# Nanobody variants against a bacterial Ig-like domain-containing protein

The nanobody covers a patch of strands and loops on a bacterial Ig-like domain-containing protein, where aromatic and aliphatic side chains lie beside charged ones.

Target sequence: MEQKRKIYVKVTVEFSPEGKMSPRFITWEDGRRFEIDRIKDCRRAASLKAGGAGIRYTCTICGSDHYLFYEENYKWFVEAKNVN

Starting nanobody: QVQLQESGGGLVQPGGSLRLSCAASGFTSSNDEMSWVRQAPGEGREWVSSIRWGGGKTYYADSVKGRFTIARDNVKNTLYLLMDSLKSDDTAVYYCARSAIDSLGTYISWGQGTQVTVSS

Predicted complex (target, then binder):
Amino acid sequence: MEQKRKIYVKVTVEFSPEGKMSPRFITWEDGRRFEIDRIKDCRRAASLKAGGAGIRYTCTICGSDHYLFYEENYKWFVEAKNVN
Amino acid sequence: QVQLQESGGGLVQPGGSLRLSCAASGFTSSNDEMSWVRQAPGEGREWVSSIRWGGGKTYYADSVKGRFTIARDNVKNTLYLLMDSLKSDDTAVYYCARSAIDSLGTYISWGQGTQVTVSS
Repeated sequence: MEQKRKIYVKVTVEFSPEGKMSPRFITWEDGRRFEIDRIKDCRRAASLKAGGAGIRYTCTICGSDHYLFYEENYKWFVEAKNVN
Repeated sequence: QVQLQESGGGLVQPGGSLRLSCAASGFTSSNDEMSWVRQAPGEGREWVSSIRWGGGKTYYADSVKGRFTIARDNVKNTLYLLMDSLKSDDTAVYYCARSAIDSLGTYISWGQGTQVTVSS
């Protein structure tokens, strides 16, 4: 019944010459790769469901919106939807 | 509740073929995605292939693309994995798994697995 709420993932990121960080792909621990179709929002936020804080990207992936976080420890995680 | 049961595993020689089946019972919807995930001894789980129940769109890991085919039978509520050109690296327990499309590989239901062994 228990499922992880914070799922650490590999993220492929583009940086502009001005230093803007734009995540492009998420690679799951099982190797599945998901393209980020659109970044709808980017702000500093905390994840109430998963714990942790950092830069939160609201990403459209596979037709749905997801929260992708970049923590101060330089790790990336996705907030899981299927836990409650 | 969806229950999943795999079958069709076995011992096969390199270059051989095998068809895995996953019988699903219970609810399935257009928002479900069905997947094959494999795990070799001493390794983590590796996603193999997925099919969206609504519309039938298919996805494959690069390691199996062109060799494996995922398919479904809506009447029998059964998921298939047709494996051709098998290699020793394909040796693993193969699991059938269900997720919502928006779960990004967070699986809700799992089968018990079926062993595939590719050996000469």

All structures and binding outcomes here come from computation, not experiment. Numbering is sequential along each chain rather than by an antibody scheme.

In the starting nanobody, Glu33 in CDR1 forms a salt bridge with target Arg32, and Ser50 in CDR2 hydrogen-bonds to the same arginine. Framework Trp47 rests against target Asp30 and Arg32 and shares a backbone hydrogen bond with the aspartate. In CDR3, Tyr107 also hydrogen-bonds to target Asp30, while Leu104 sits among target Trp28, Phe34, Ile61 and His66.

## Asp102→Glu and Ser103→Leu

Together, Asp102→Glu and Ser103→Leu in CDR3 are predicted to strengthen binding greatly. The old residues only graze the target, whereas Glu102 lies against target Lys81 and Leu103 against target Val83. Leu104 also picks up target Cys62. Longer side chains probably reach this surface better, though neither change is tested alone. Both carry forward.

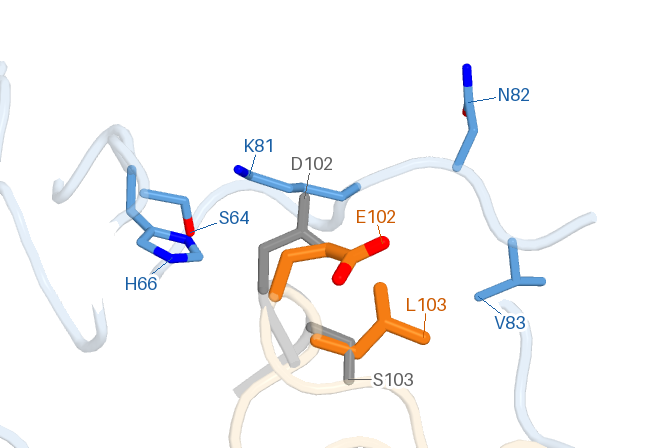
Asp102→Glu and Ser103→Leu near target Lys81 and Val83, with old side chains gray, new ones orange and target residues blue. Dashes in these pictures mark polar contacts in a single prediction; some don't hold up in repeat predictions, and the text doesn't count them.

## Leu103→Ile and Thr106→Trp

The CDR3 pair Leu103→Ile and Thr106→Trp is expected to reduce affinity sharply. Beforehand, Leu103 touches target Val83 and Thr106 brushes target Ile7 and Trp28. The variant cannot be placed reliably, perhaps because tryptophan is too bulky here. Neither change is kept.

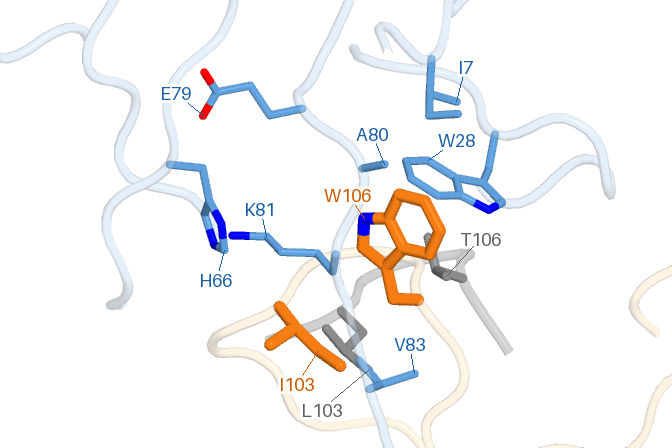
Leu103→Ile and Thr106→Trp with target Ile7, Trp28 and Val83.

## Ser35→Arg, Leu103→Val and Tyr107→Arg

With Ser35→Arg in CDR1 and Leu103→Val and Tyr107→Arg in CDR3, the nanobody is far less likely to bind, by the model. The replaced residues contact target Arg32 (faintly), Val83 and Asp30, respectively. No dependable pose emerges, so repulsion from target Arg32 is only a guess. All three are dropped.

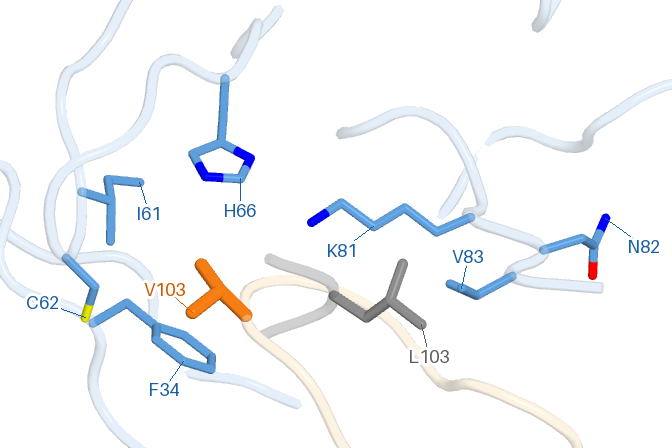
Leu103→Val with target Lys81, Asn82 and Val83.

## Tyr59→Glu

Tyr59→Glu in CDR2 is expected to enhance affinity. Tyrosine only skims target Arg32, but glutamate forms a salt bridge with it. A second acidic partner for this arginine plausibly explains the gain, and the variant becomes the best design so far.

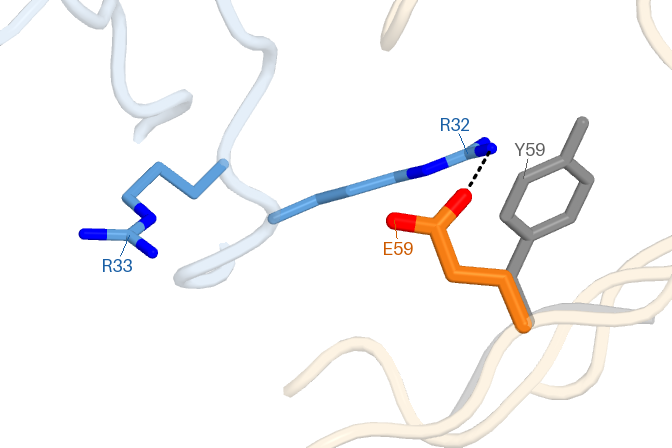
Tyr59→Glu beside target Arg32 and Arg33.

## Leu104→Tyr

Leu104→Tyr in CDR3 brings a large predicted loss. Tyrosine keeps the contacts with target Phe34, Ile61, Cys62 and His66 but loses target Trp28. Its rigid, polar-tipped ring may fit this mostly hydrophobic patch poorly. Leucine stays.

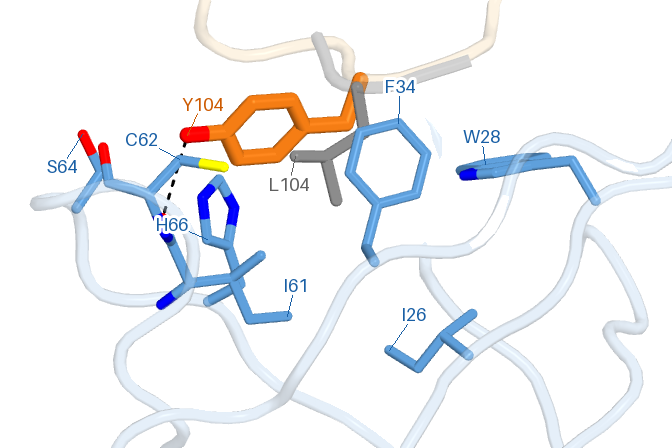
Leu104→Tyr among target Trp28, Phe34, Ile61 and His66.

## Ser35→Gln and Tyr107→His

Combining Ser35→Gln with Tyr107→His is predicted to destabilize the complex severely. Gln35 meets target Arg32 and hydrogen-bonds to the backbone of target Arg33, while position 107 trades its bond to target Asp30 for contact with target Val83. The nanobody shifts, losing Glu33's salt bridge and Trp47's backbone bond, which probably outweighs the new contacts. Both changes are discarded.

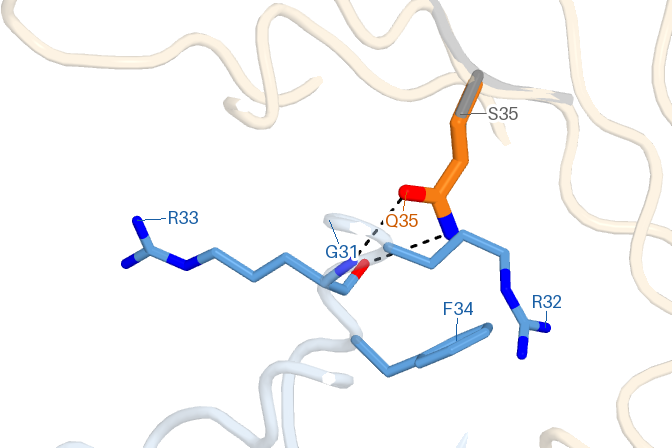
Ser35→Gln near target Arg32 and Arg33, with the old binder overlaid on the new pose.

## Ile108→Arg

Ile108→Arg in CDR3 leaves predicted binding about the same. Isoleucine has no lasting target contact, and arginine hydrogen-bonds to the backbone of target Val83. The extra bond brings no evident benefit here, and the change is not adopted.

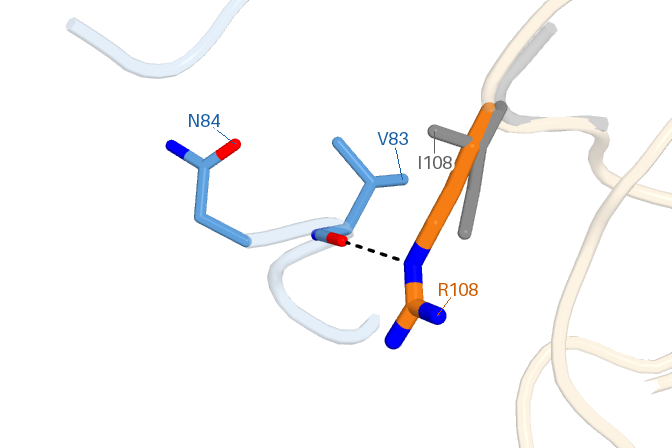
Ile108→Arg beside target Val83 and Asn84.

## Thr106→Ile

Thr106→Ile is predicted to weaken binding greatly. Threonine lightly touches target Arg5, Ile7 and Trp28, and the isoleucine variant has no trustworthy pose. Threonine's smaller size or its hydroxyl may matter, but the contacts do not settle this. Thr106 remains.

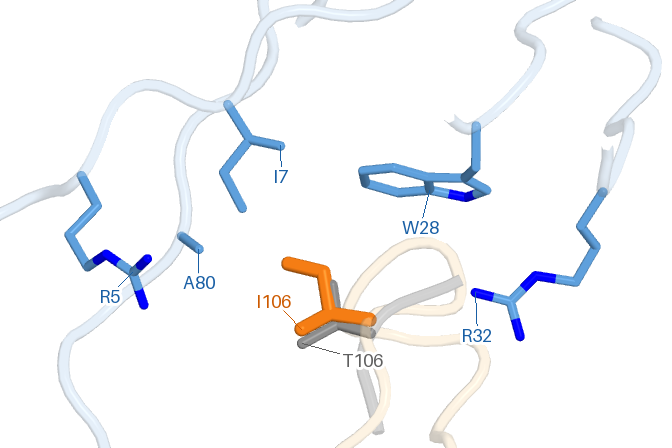
Thr106→Ile near target Arg5, Ile7 and Trp28.

## Ile101→Leu and Leu104→Met

Ile101→Leu and Leu104→Met, both in CDR3, give a large predicted loss. Ile101 grazes target Cys62 and Leu104 occupies the hydrophobic patch, but their replacements cannot be positioned with confidence. The cause is unclear, and the pair is set aside.

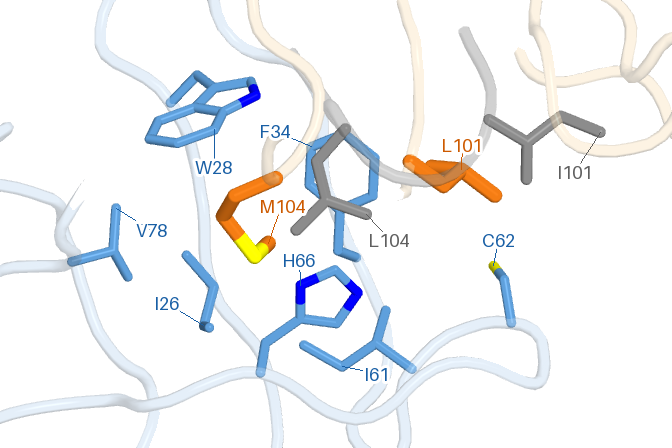
Ile101→Leu and Leu104→Met with target Trp28, Phe34 and Cys62.

## Ile101→Pro, Leu104→Met and Ile108→Arg

Ile101→Pro, Leu104→Met and Ile108→Arg together are predicted to stabilize the complex. Pro101 still only grazes target Cys62. Met104 gives up that cysteine and reaches target Ile26, while Arg108 lies against target Val83 and bonds to its backbone. Tyr107 loses its bond to target Asp30.

Since methionine also appears in the previous trial, its value seems to depend on context, and proline may hold the loop in a suitable shape. No single change can take the credit. All three enter the best design so far.

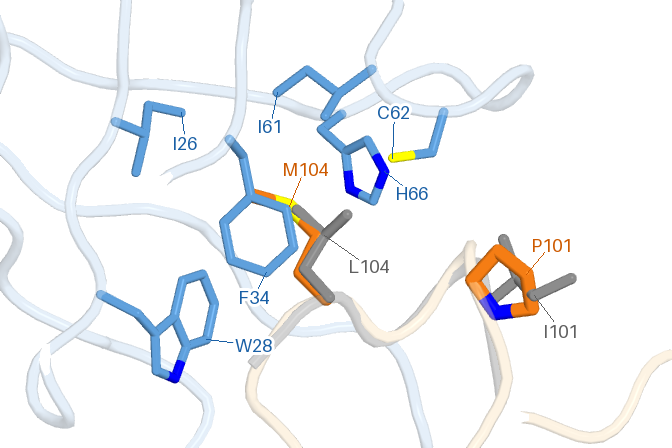
Ile101→Pro and Leu104→Met with target Ile26, Trp28 and Cys62.

## Glu33→Trp, Glu102→Tyr and Arg108→Val

By the model, a variant with Glu33→Trp, Glu102→Tyr and Arg108→Val is much less likely to bind. It has no reliable pose. Removing the side chains that bond to target Arg32 and Val83 may contribute, whereas Glu102's contacts are only faint at this stage. None of the changes is retained.

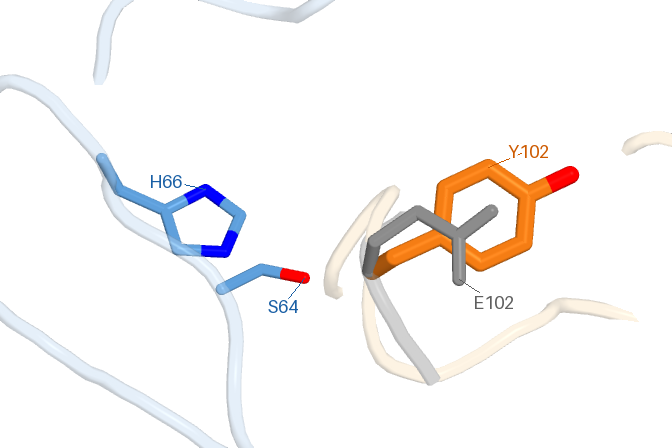
Glu102→Tyr near target Ser64 and His66.

## Glu102→His

Predicted affinity is essentially unchanged by Glu102→His. Glutamate skims target Ser64, His66 and Lys81, and histidine settles against the lysine. A negative charge therefore seems unnecessary here, though Glu102 is kept.

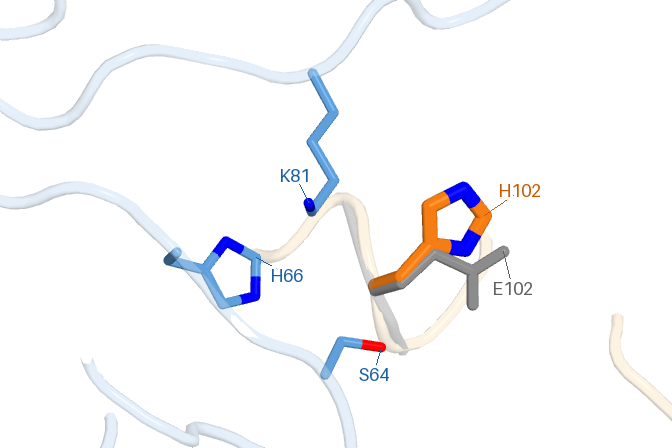
Glu102→His with target Ser64, His66 and Lys81.

## Ser50→Asp, Glu102→Tyr and Thr106→Gln

Ser50→Asp, Glu102→Tyr and Thr106→Gln are expected to reduce affinity steeply. Asp50 gains a salt bridge to target Arg32, but Glu59 loses its own. Tyr102 remains peripheral. Gln106 contacts target Ile7, Trp28, Ala80 and Lys81, bonding to the lysine's backbone. Meanwhile, the backbone bond to target Trp28 passes from Gly105 to Met104, which stops packing against that residue. The new contacts appear to displace better ones, and the set is dropped.

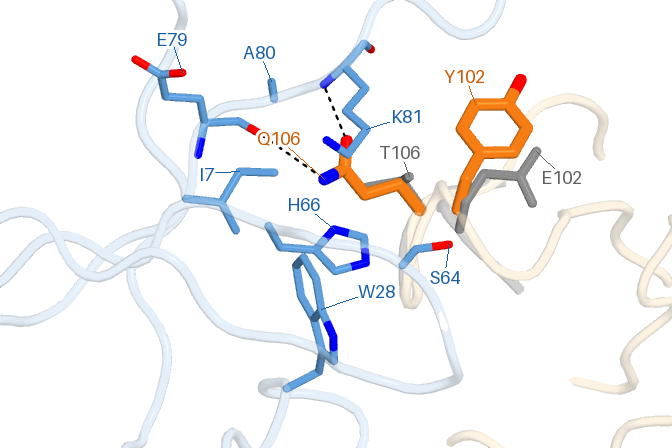
Thr106→Gln and Glu102→Tyr with target Trp28, His66 and Lys81.

## Arg108→Val

On its own, Arg108→Val is predicted to weaken binding greatly. Valine still touches target Val83, but its side chain cannot hydrogen-bond to the backbone there, and Met104's new contact with target Val78 does not compensate. The bond seems to matter more in this loop than when Ile108→Arg is tried alone. Arginine stays.

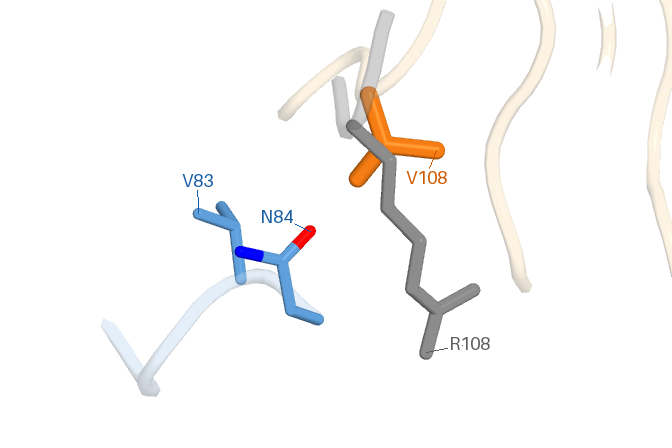
Arg108→Val beside target Val83 and Asn84.

## Glu33→Ile and Gly105→Val

Pairing Glu33→Ile in CDR1 with Gly105→Val in CDR3 produces a large predicted loss. No credible pose remains. Isoleucine cannot form the salt bridge to target Arg32, and valine may crowd the spot where glycine's backbone bonds to target Trp28. Neither carries forward.

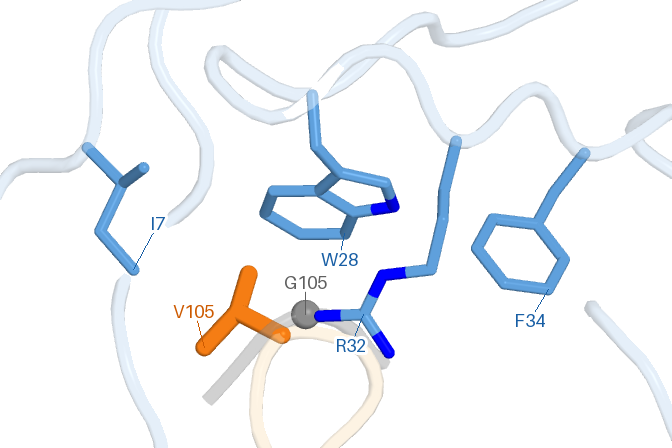
Gly105→Val near target Trp28, Arg32 and Phe34.

## Glu59→Tyr and Thr106→Glu

Glu59→Tyr with Thr106→Glu is predicted to destabilize the complex strongly. Position 59 exchanges its salt bridge for contact with target Phe25 and a hydrogen bond to target Glu35, while position 106 leaves target Trp28. The nanobody moves, breaking the hydrogen bonds of Ser50, Gly105 and Arg108, which likely adds to the cost. Both changes are discarded.

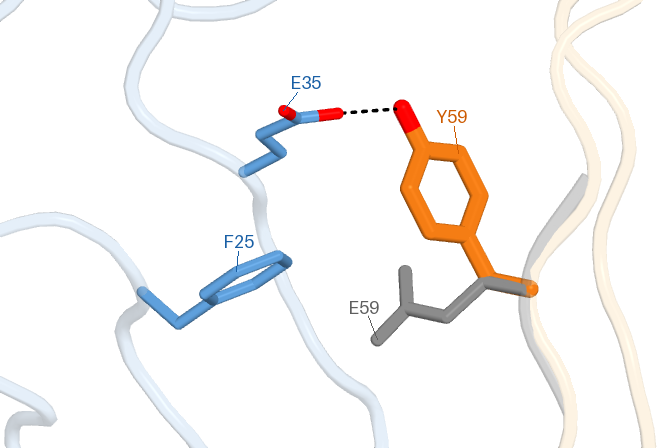
Glu59→Tyr near target Phe25 and Glu35, with the old binder overlaid on the new pose.

## Glu102→Asp and Arg108→Ile

Glu102→Asp and Arg108→Ile make the nanobody far less likely to bind, by the model. Asp102 keeps the same faint contacts. Ile108 touches target Val83 without the backbone bond, and Met104 swaps target Ile26 for target Val78. The resemblance to Arg108→Val hints at position 108, though this trial does not isolate it. Neither change is kept.

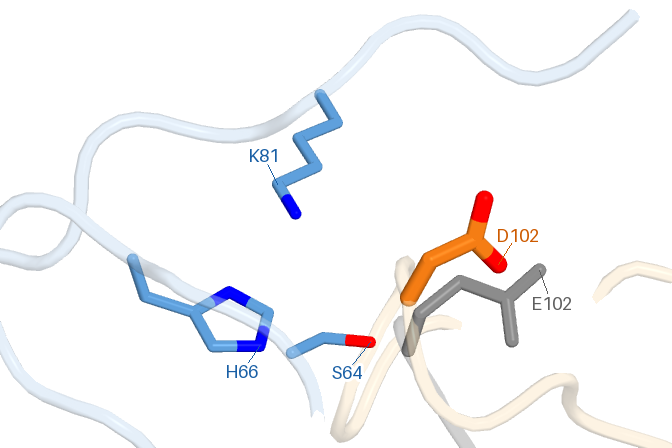
Glu102→Asp with target Ser64, His66 and Lys81.

## The final design and what the target favors

The best design overall carries Tyr59→Glu, Ile101→Pro, Asp102→Glu, Ser103→Leu, Leu104→Met and Ile108→Arg. It shows a large predicted gain over the start, with a confidently modelled interface.

Final nanobody: QVQLQESGGGLVQPGGSLRLSCAASGFTSSNDEMSWVRQAPGEGREWVSSIRWGGGKTEYADSVKGRFTIARDNVKNTLYLLMDSLKSDDTAVYYCARSAPELMGTYRSWGQGTQVTVSS

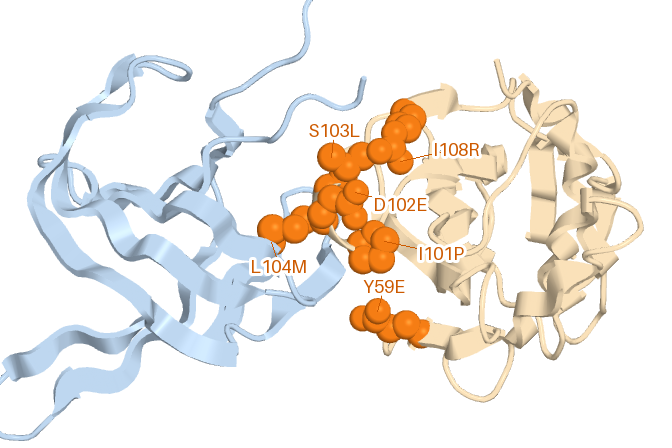
The final complex, with the target pale blue, the binder pale orange and side chains that differ from the start as orange spheres.

The predictions favor surrounding target Arg32 with acidic side chains at binder positions 33 and 59 and a small hydrogen-bonding one at 50, while Trp47 pairs with the backbone of target Asp30. The hydrophobic patch around target Trp28 and Phe34 suits a flexible nonpolar residue at binder position 104: leucine, or methionine alongside Pro101 and Arg108. Small Gly105 and Thr106 fit against target Trp28. Near the target's C-terminus, binder Leu103 supplies nonpolar contact and Arg108 a hydrogen bond to the target backbone, while position 102 accepts glutamate or histidine.

The predictions argue against tyrosine at 104, larger residues at 106 and, in the final loop, a branched hydrophobic residue at 108. They also disfavor combinations that add contacts at the expense of the existing bonds to target Arg32 and Trp28.